The target was a bacterial ankyrin repeat domain-containing protein: MVNREWLDATAAGDTTRVRALLDAGTNIDALDKHGQTALMNAARRGDAELVRLLVDRGANLDHTAKYRLTALMLAVINDRADVVRILVAAGADREMKGSKGHFARTPLQYAEEHGRAHLADILRSGT

The starting binder was a nanobody: EVQLVESGGGVVQPGGSLRLSCVASRITVGTHWMAWYRQTPGNQRDWLATILSEGGTRYADSVKGRFTVSRDNAKNTVYLQMNSLRPEDTALYYCRDVVKNYWGQGTLVTVSS

Backbone model:
Amino acid sequence: MVNREWLDATAAGDTTRVRALLDAGTNIDALDKHGQTALMNAARRGDAELVRLLVDRGANLDHTAKYRLTALMLAVINDRADVVRILVAAGADREMKGSKGHFARTPLQYAEEHGRAHLADILRSGT
Amino acid sequence: EVQLVESGGGVVQPGGSLRLSCVASRITVGTHWMAWYRQTPGNQRDWLATILSEGGTRYADSVKGRFTVSRDNAKNTVYLQMNSLRPEDTALYYCRDVVKNYWGQGTLVTVSS
């Protein structure tokens, strides 16, 4: 069962509270009711500060949920350039494809097909 | 203004070692994500290694086991220890502050037999 305090703190982007919960032993990779980690949810909404904290504390970068989407892919889909750069510099898998429809692409393919050259540049170079 | 200055590049034979240094000013390397990249002519910069704010390290598969990133907070310096060098490691090597998006000017490493 996912800790409600964890869900509330990570949804709020409350990095002080998140640190305290991690220090107390909360599972950093705990899944919400949609099968998503805090890293995935932070990446989707563009919370770069929380993404950095979670990566610093050893969050699984390559966990997948529905349609085999990763945190990196969620950041690309939602045009979160700062998060894309952070996840690439952290060594996130850039080659994983989603499993269905328009998500059956690598992050780079998705960015190119949706005209997001700025994300494509980050994904090619790792810059 | 922030400056990152790489040094320690040179010519080395295959199997050799080099240690690169990146001295930073106007930022604190001990609290930032610092990374190493390399670039060969005609190609984009490739990510190699990152040292995270809390000391964790990440490596590209191509250098894992051979390269080690570290830092010395007292000297405000990040290092890349490169062992078991191969001709394909020949490149211009860059240090980067990932969060602030600052780059150094690069130091050249040549591995030739």

The site lay across target helices bearing R52, V55, D56, R57, A89 and A90, along with neighbouring loops and the end of the chain. The nanobody met it with all three CDR loops and part of its framework. Residues are numbered sequentially along each chain, not by an antibody scheme. All structures and binding effects here were computed rather than measured, and could be mistaken.

We begin with the trial of L52K and V98D, whose predicted bond with the target was far weaker than that of the current lead, the starting design. In CDR2, L52 had rested against target V55 and D56, while V98 in CDR3 had touched target A89 and hydrogen-bonded to R85 through its backbone. The variant found no convincing pose. Charges at these two nonpolar contacts may have been costly, though neither edit was tested alone.

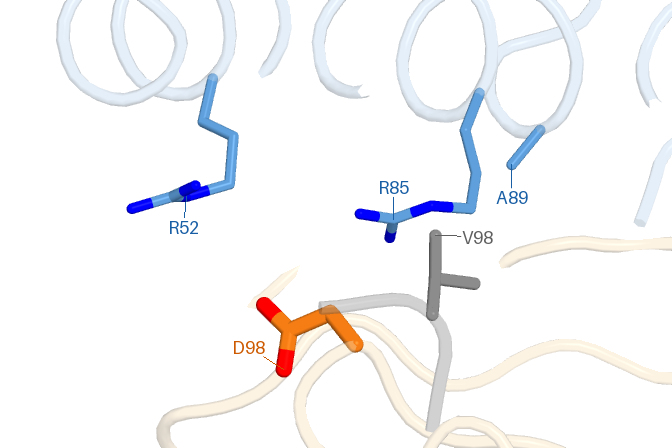
V98D laid onto the earlier pose near target R52, R85 and A89, with the old side chain gray, the new one orange and target residues blue. These views use one predicted model apiece and draw its polar contacts as dashes; a bond that most other predictions lack is treated as absent in the text.

Following W33D and E54G, predicted affinity fell sharply. W33, in CDR1, had spread across target R52, V55, D56, I86 and A90 and hydrogen-bonded to D56. E54, in CDR2, had formed a salt bridge with target R57. No reliable complex emerged, plausibly because both a broad surface and a charge pair were gone.

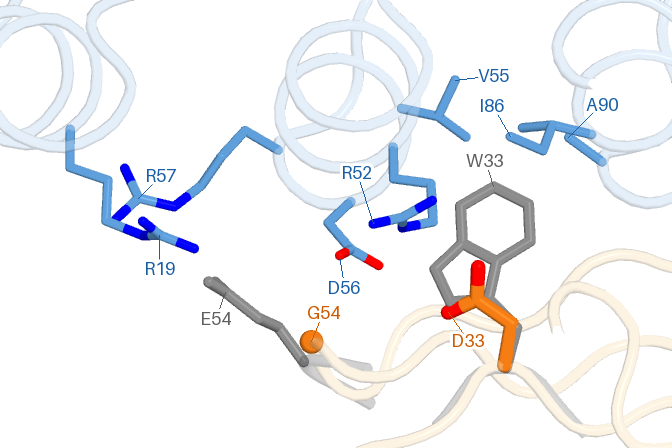
W33D and E54G laid onto the earlier pose, with target R52, V55, D56 and R57.

With W33Y alone, recognition was expected to deteriorate greatly, and the binder could not be placed with confidence. Tyrosine is also aromatic and can donate a hydrogen bond. Its single ring, however, probably could not cover the same patch while reaching target D56.

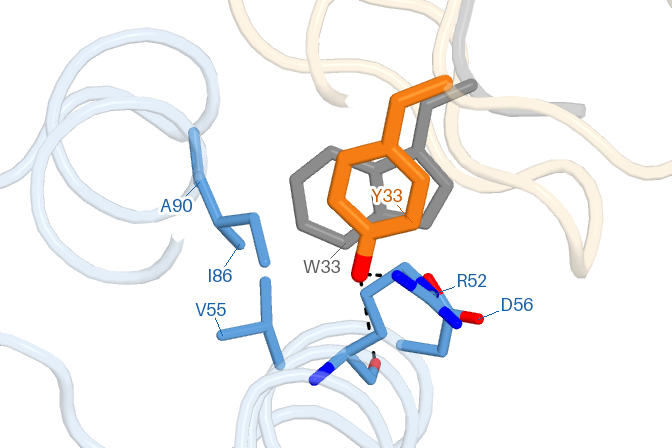
W33Y beside target R52, V55, D56, I86 and A90.

In silico, T50N with R58Y lowered affinity a great deal. These CDR2 residues had each hydrogen-bonded to the target's backbone, T50 at A89 and R58 at V55, and R58 had also leaned on A90. The variant's pose was uncertain, and either edit could have been responsible.

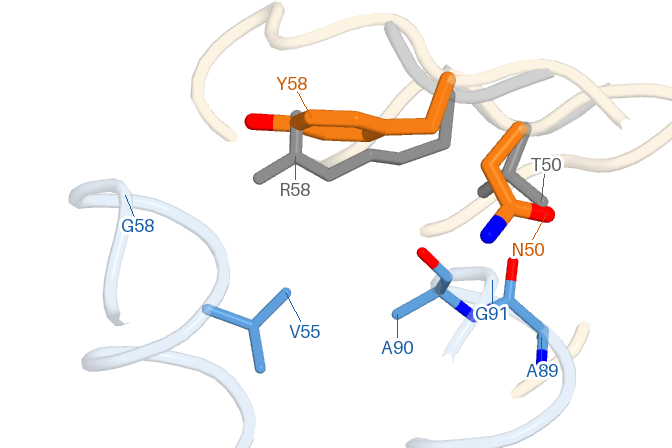
T50N and R58Y laid onto the earlier pose, with target V55, A89 and A90.

In the E54D variant, the modelled bond was much weaker than in the current lead, and no dependable pose appeared. Aspartate keeps the charge but is one carbon shorter. That may have altered how the loop sat against target D56 and R57.

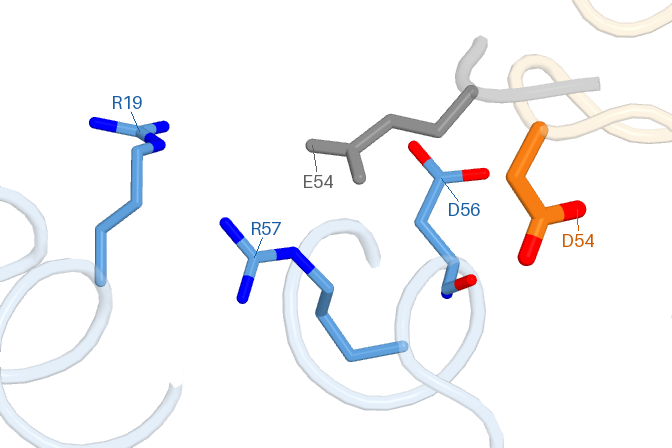
E54D near target R19, D56 and R57.

After T50V, predicted affinity rose greatly, and this variant became the current lead. Swapping a hydroxyl for a methyl gave up the hydrogen bond to target A89 and brought nonpolar contact with A90, which presumably suited this alanine-rich patch better. Binder R58 also gained a hydrogen bond to the backbone of target A59 and contact with L61, while a few framework contacts slipped away.

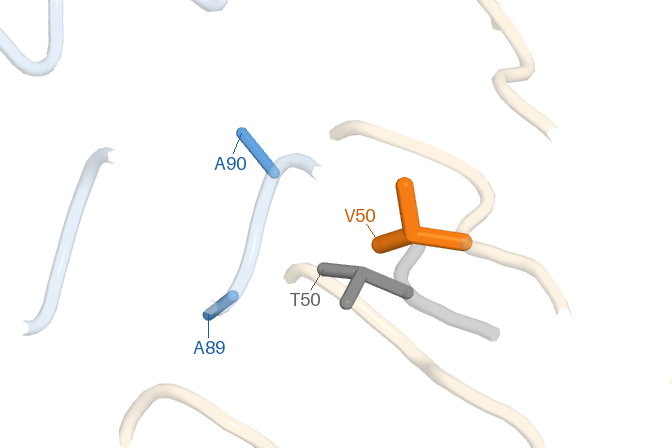
T50V beside target A89 and A90.

With L52G and V99D added, recognition was predicted to improve, and both were carried forward. In CDR3, V99 had only grazed target R52, whereas D99 formed a salt bridge with it. G52 gave up leucine's contact with target V55, but the backbones of binder G55 and G56 now hydrogen-bonded to target D56. The new charge pair, a resettled CDR2, or both could explain the gain.

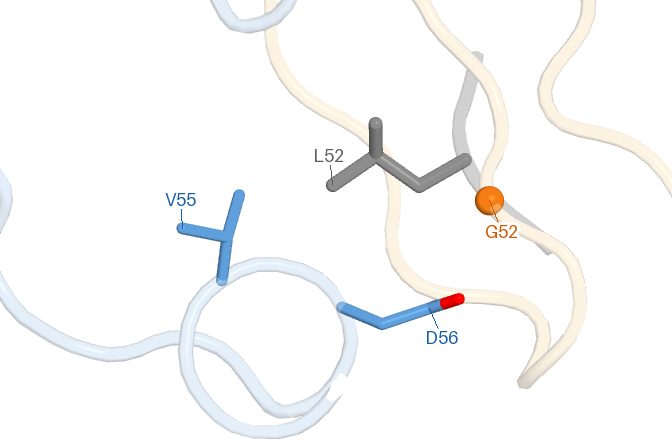
L52G near target V55 and D56.

In silico, E54D with R96N cut affinity severely. By now E54 bridged to both target R19 and R57. D54 kept those bridges, but lost contact with target L53 and a backbone hydrogen bond to D56, and its charge sat close to that acidic residue. In CDR3, N96 lost arginine's hold on target T127. Repulsion may have contributed, though the two edits could not be separated.

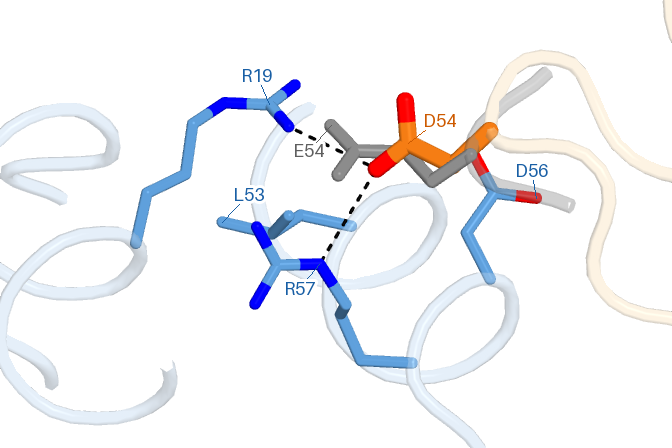
E54D among target R19, L53, D56 and R57.

In the variant with S53D and R58L, the computed bond was far weaker than in the current lead, with no trustworthy pose. S53, in CDR2, had hydrogen-bonded to target D56, so aspartate there would likely set acid against acid. Leucine, meanwhile, could not supply the hydrogen bonds R58 had made to the target's backbone at V55 and A59.

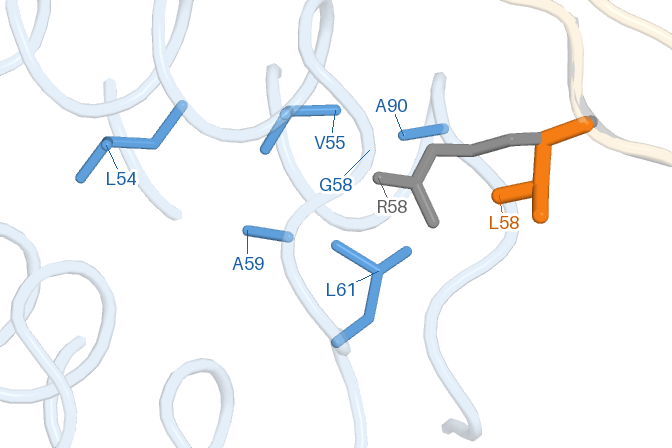
R58L laid onto the earlier pose, with target V55, A59, L61 and A90.

Following W33N and E54N, predicted affinity dropped steeply. The binder had no well-defined place on the target. Asparagine offers neither the broad ring that had covered target V55, I86 and A90 nor the charge that had paired with R19 and R57, and either loss might have sufficed.

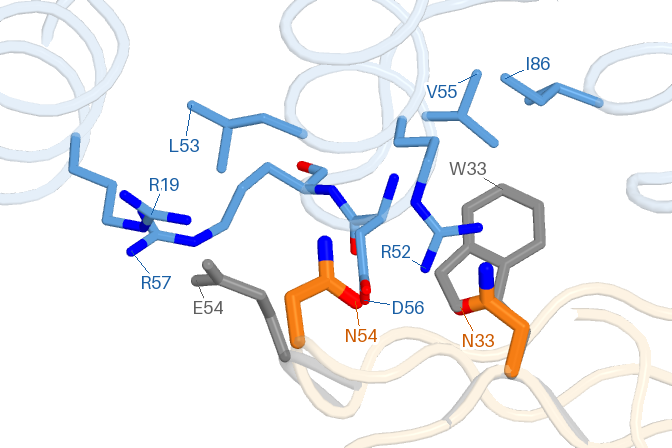
W33N and E54N laid onto the earlier pose, with target R19, V55, D56, R57 and I86.

With G56N, in CDR2, recognition was expected to improve, and the variant became the current lead. N56 only brushed target V55, D56 and G58. The backbone hydrogen bonds from binder positions 54, 55 and 56 to target D56 disappeared, while binder V50 regained contact with A90. These contacts did not readily explain the gain.

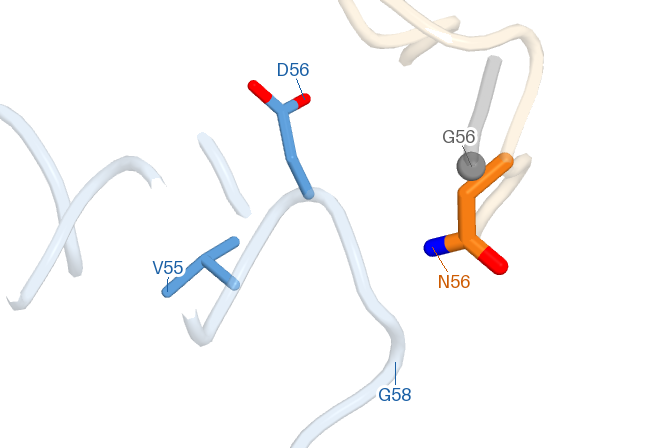
G56N near target V55, D56 and G58.

In silico, R58I lowered affinity drastically and left the pose unresolved. Arginine had lain along target G58, L61 and A90 while hydrogen-bonding to the backbone at V55 and A59. Isoleucine is short, branched and has no side-chain donor, so this lone edit suggested that nonpolar bulk was not enough here.

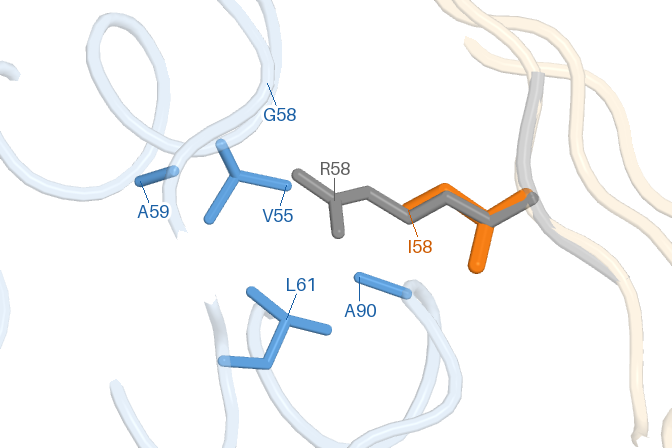
R58I laid onto the earlier pose, with target V55, G58, A59, L61 and A90.

In the variant with S53T and R96E, the predicted bond was much weaker than in the current lead. S53 had hydrogen-bonded to target R52 and, through both side chain and backbone, to D56. T53 kept only a bond to D56. E96 made no lasting contact, and binder W103 also left target T127, although Q44 reached it. Crowding from threonine's methyl or the reversed charge could have been the cause.

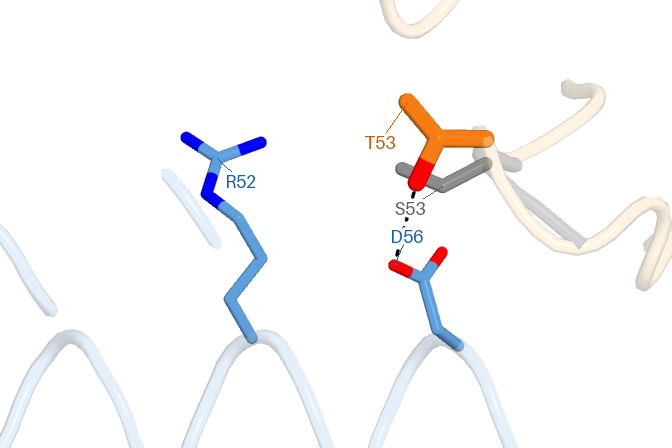
S53T beside target R52 and D56.

Following E54G and R58E, computed affinity decreased greatly, and no credible complex formed. Glycine removed the salt bridges to target R19 and R57. Glutamate replaced a hydrogen-bond donor with an acceptor, probably a poor partner for the target's backbone carbonyls at V55 and A59.

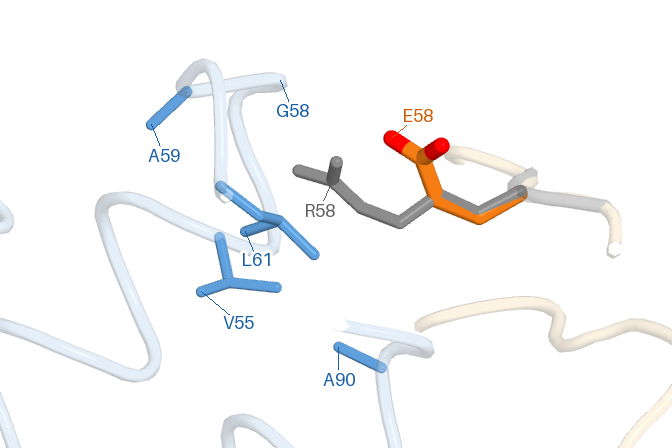
R58E laid onto the earlier pose, with target V55, A59 and L61.

With W33H, recognition was predicted to deteriorate badly, and the pose was again doubtful. Histidine has a ring nitrogen that might bond to target D56, but it is smaller and more polar than tryptophan. Together with the tyrosine result, this suggested that the full double ring mattered.

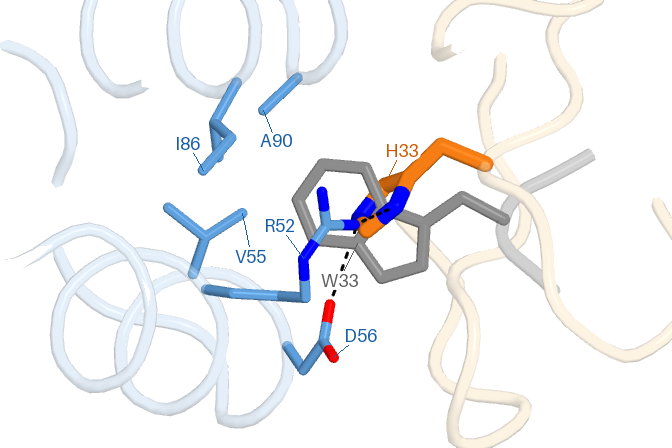
W33H beside target R52, V55, D56, I86 and A90.

In silico, G52N with S53P reduced affinity heavily, leaving no secure pose. G52 had made only glancing contact with target D56. Proline lacks both the hydroxyl and the backbone NH of S53, so it probably broke the bonds to target R52 and D56, though asparagine's added bulk may also have counted.

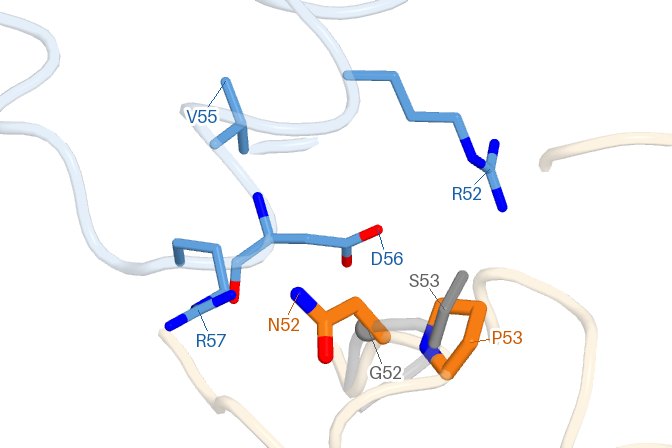
G52N and S53P laid onto the earlier pose, with target R52, V55 and D56.

In the variant with V50I and G52H, the modelled bond was far weaker than in the current lead. I50 still touched target A90, and H52 added contacts with V55 and A90. Binder R58, however, lost A90 and both hydrogen bonds to the target's backbone, pairing with target D62 instead. The larger neighbours seemed to have displaced it, at a cost the new contacts did not repay.

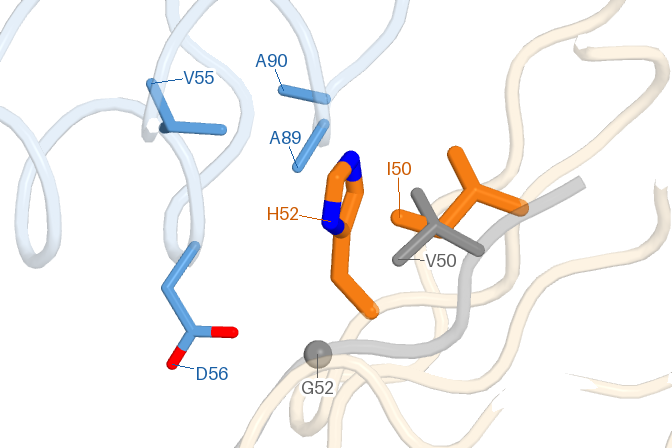
V50I and G52H near target V55, D56, A89 and A90.

Following T31W and D99A, predicted affinity fell a long way, and the binder's position became uncertain. T31, in CDR1, had scarcely reached target R52, while D99 had formed a salt bridge with it. Alanine removed that pairing and tryptophan may have crowded the same spot, but their effects were not separated.

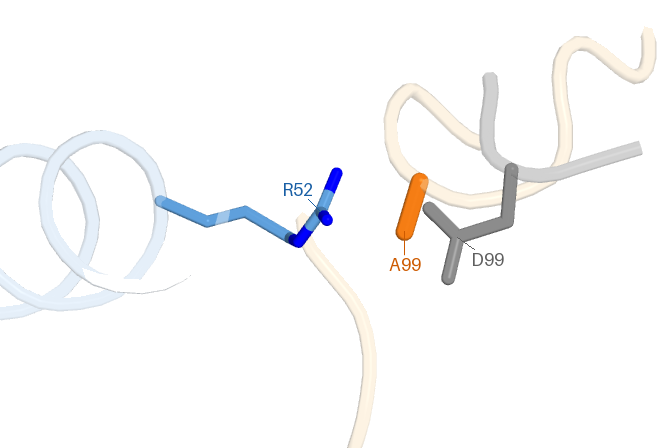
D99A beside target R52.

The best design overall therefore carried T50V, L52G, G56N and V99D. It had a confidently modelled interface and was predicted to bind far better than the start: EVQLVESGGGVVQPGGSLRLSCVASRITVGTHWMAWYRQTPGNQRDWLAVIGSEGNTRYADSVKGRFTVSRDNAKNTVYLQMNSLRPEDTALYYCRDVDKNYWGQGTLVTVSS

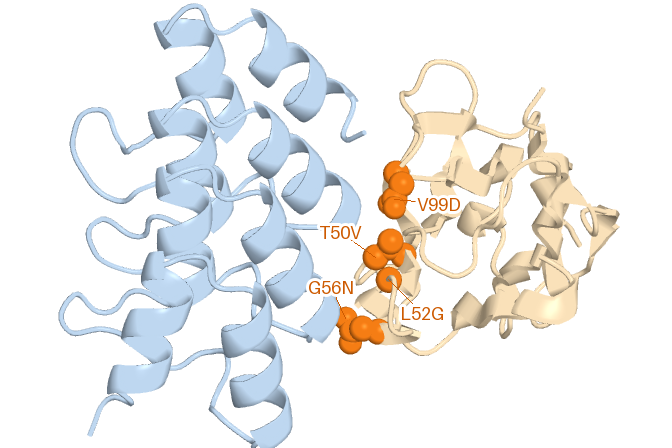
The whole final complex, with the target pale blue, the binder pale orange and side chains that differ from the start as orange spheres.

So what does this target want? The predictions favored tryptophan at binder position 33, covering target V55, I86 and A90 and bonding to D56, and arginine at 58, reaching the target's backbone at V55 and A59. Between them, they favored a compact nonpolar valine at 50 against target A90. Glutamate at 54 suited target R19 and R57, and asparagine at 56 helped for unclear reasons.

On evidence from paired edits only, they also favored glycine at 52, serine at 53 to bond with target R52 and D56, and aspartate at 99 opposite R52. Binder R96 and V98 stayed against target T127 and A89, with framework Y37, W47 and W103 completing the interface.

The predictions argued against smaller rings at 33, shortening or neutralizing 54, and losing the donor at 58. More tentatively, they warned against acids close to target D56 and added bulk at 50 and 52 that could push binder R58 off the target's backbone.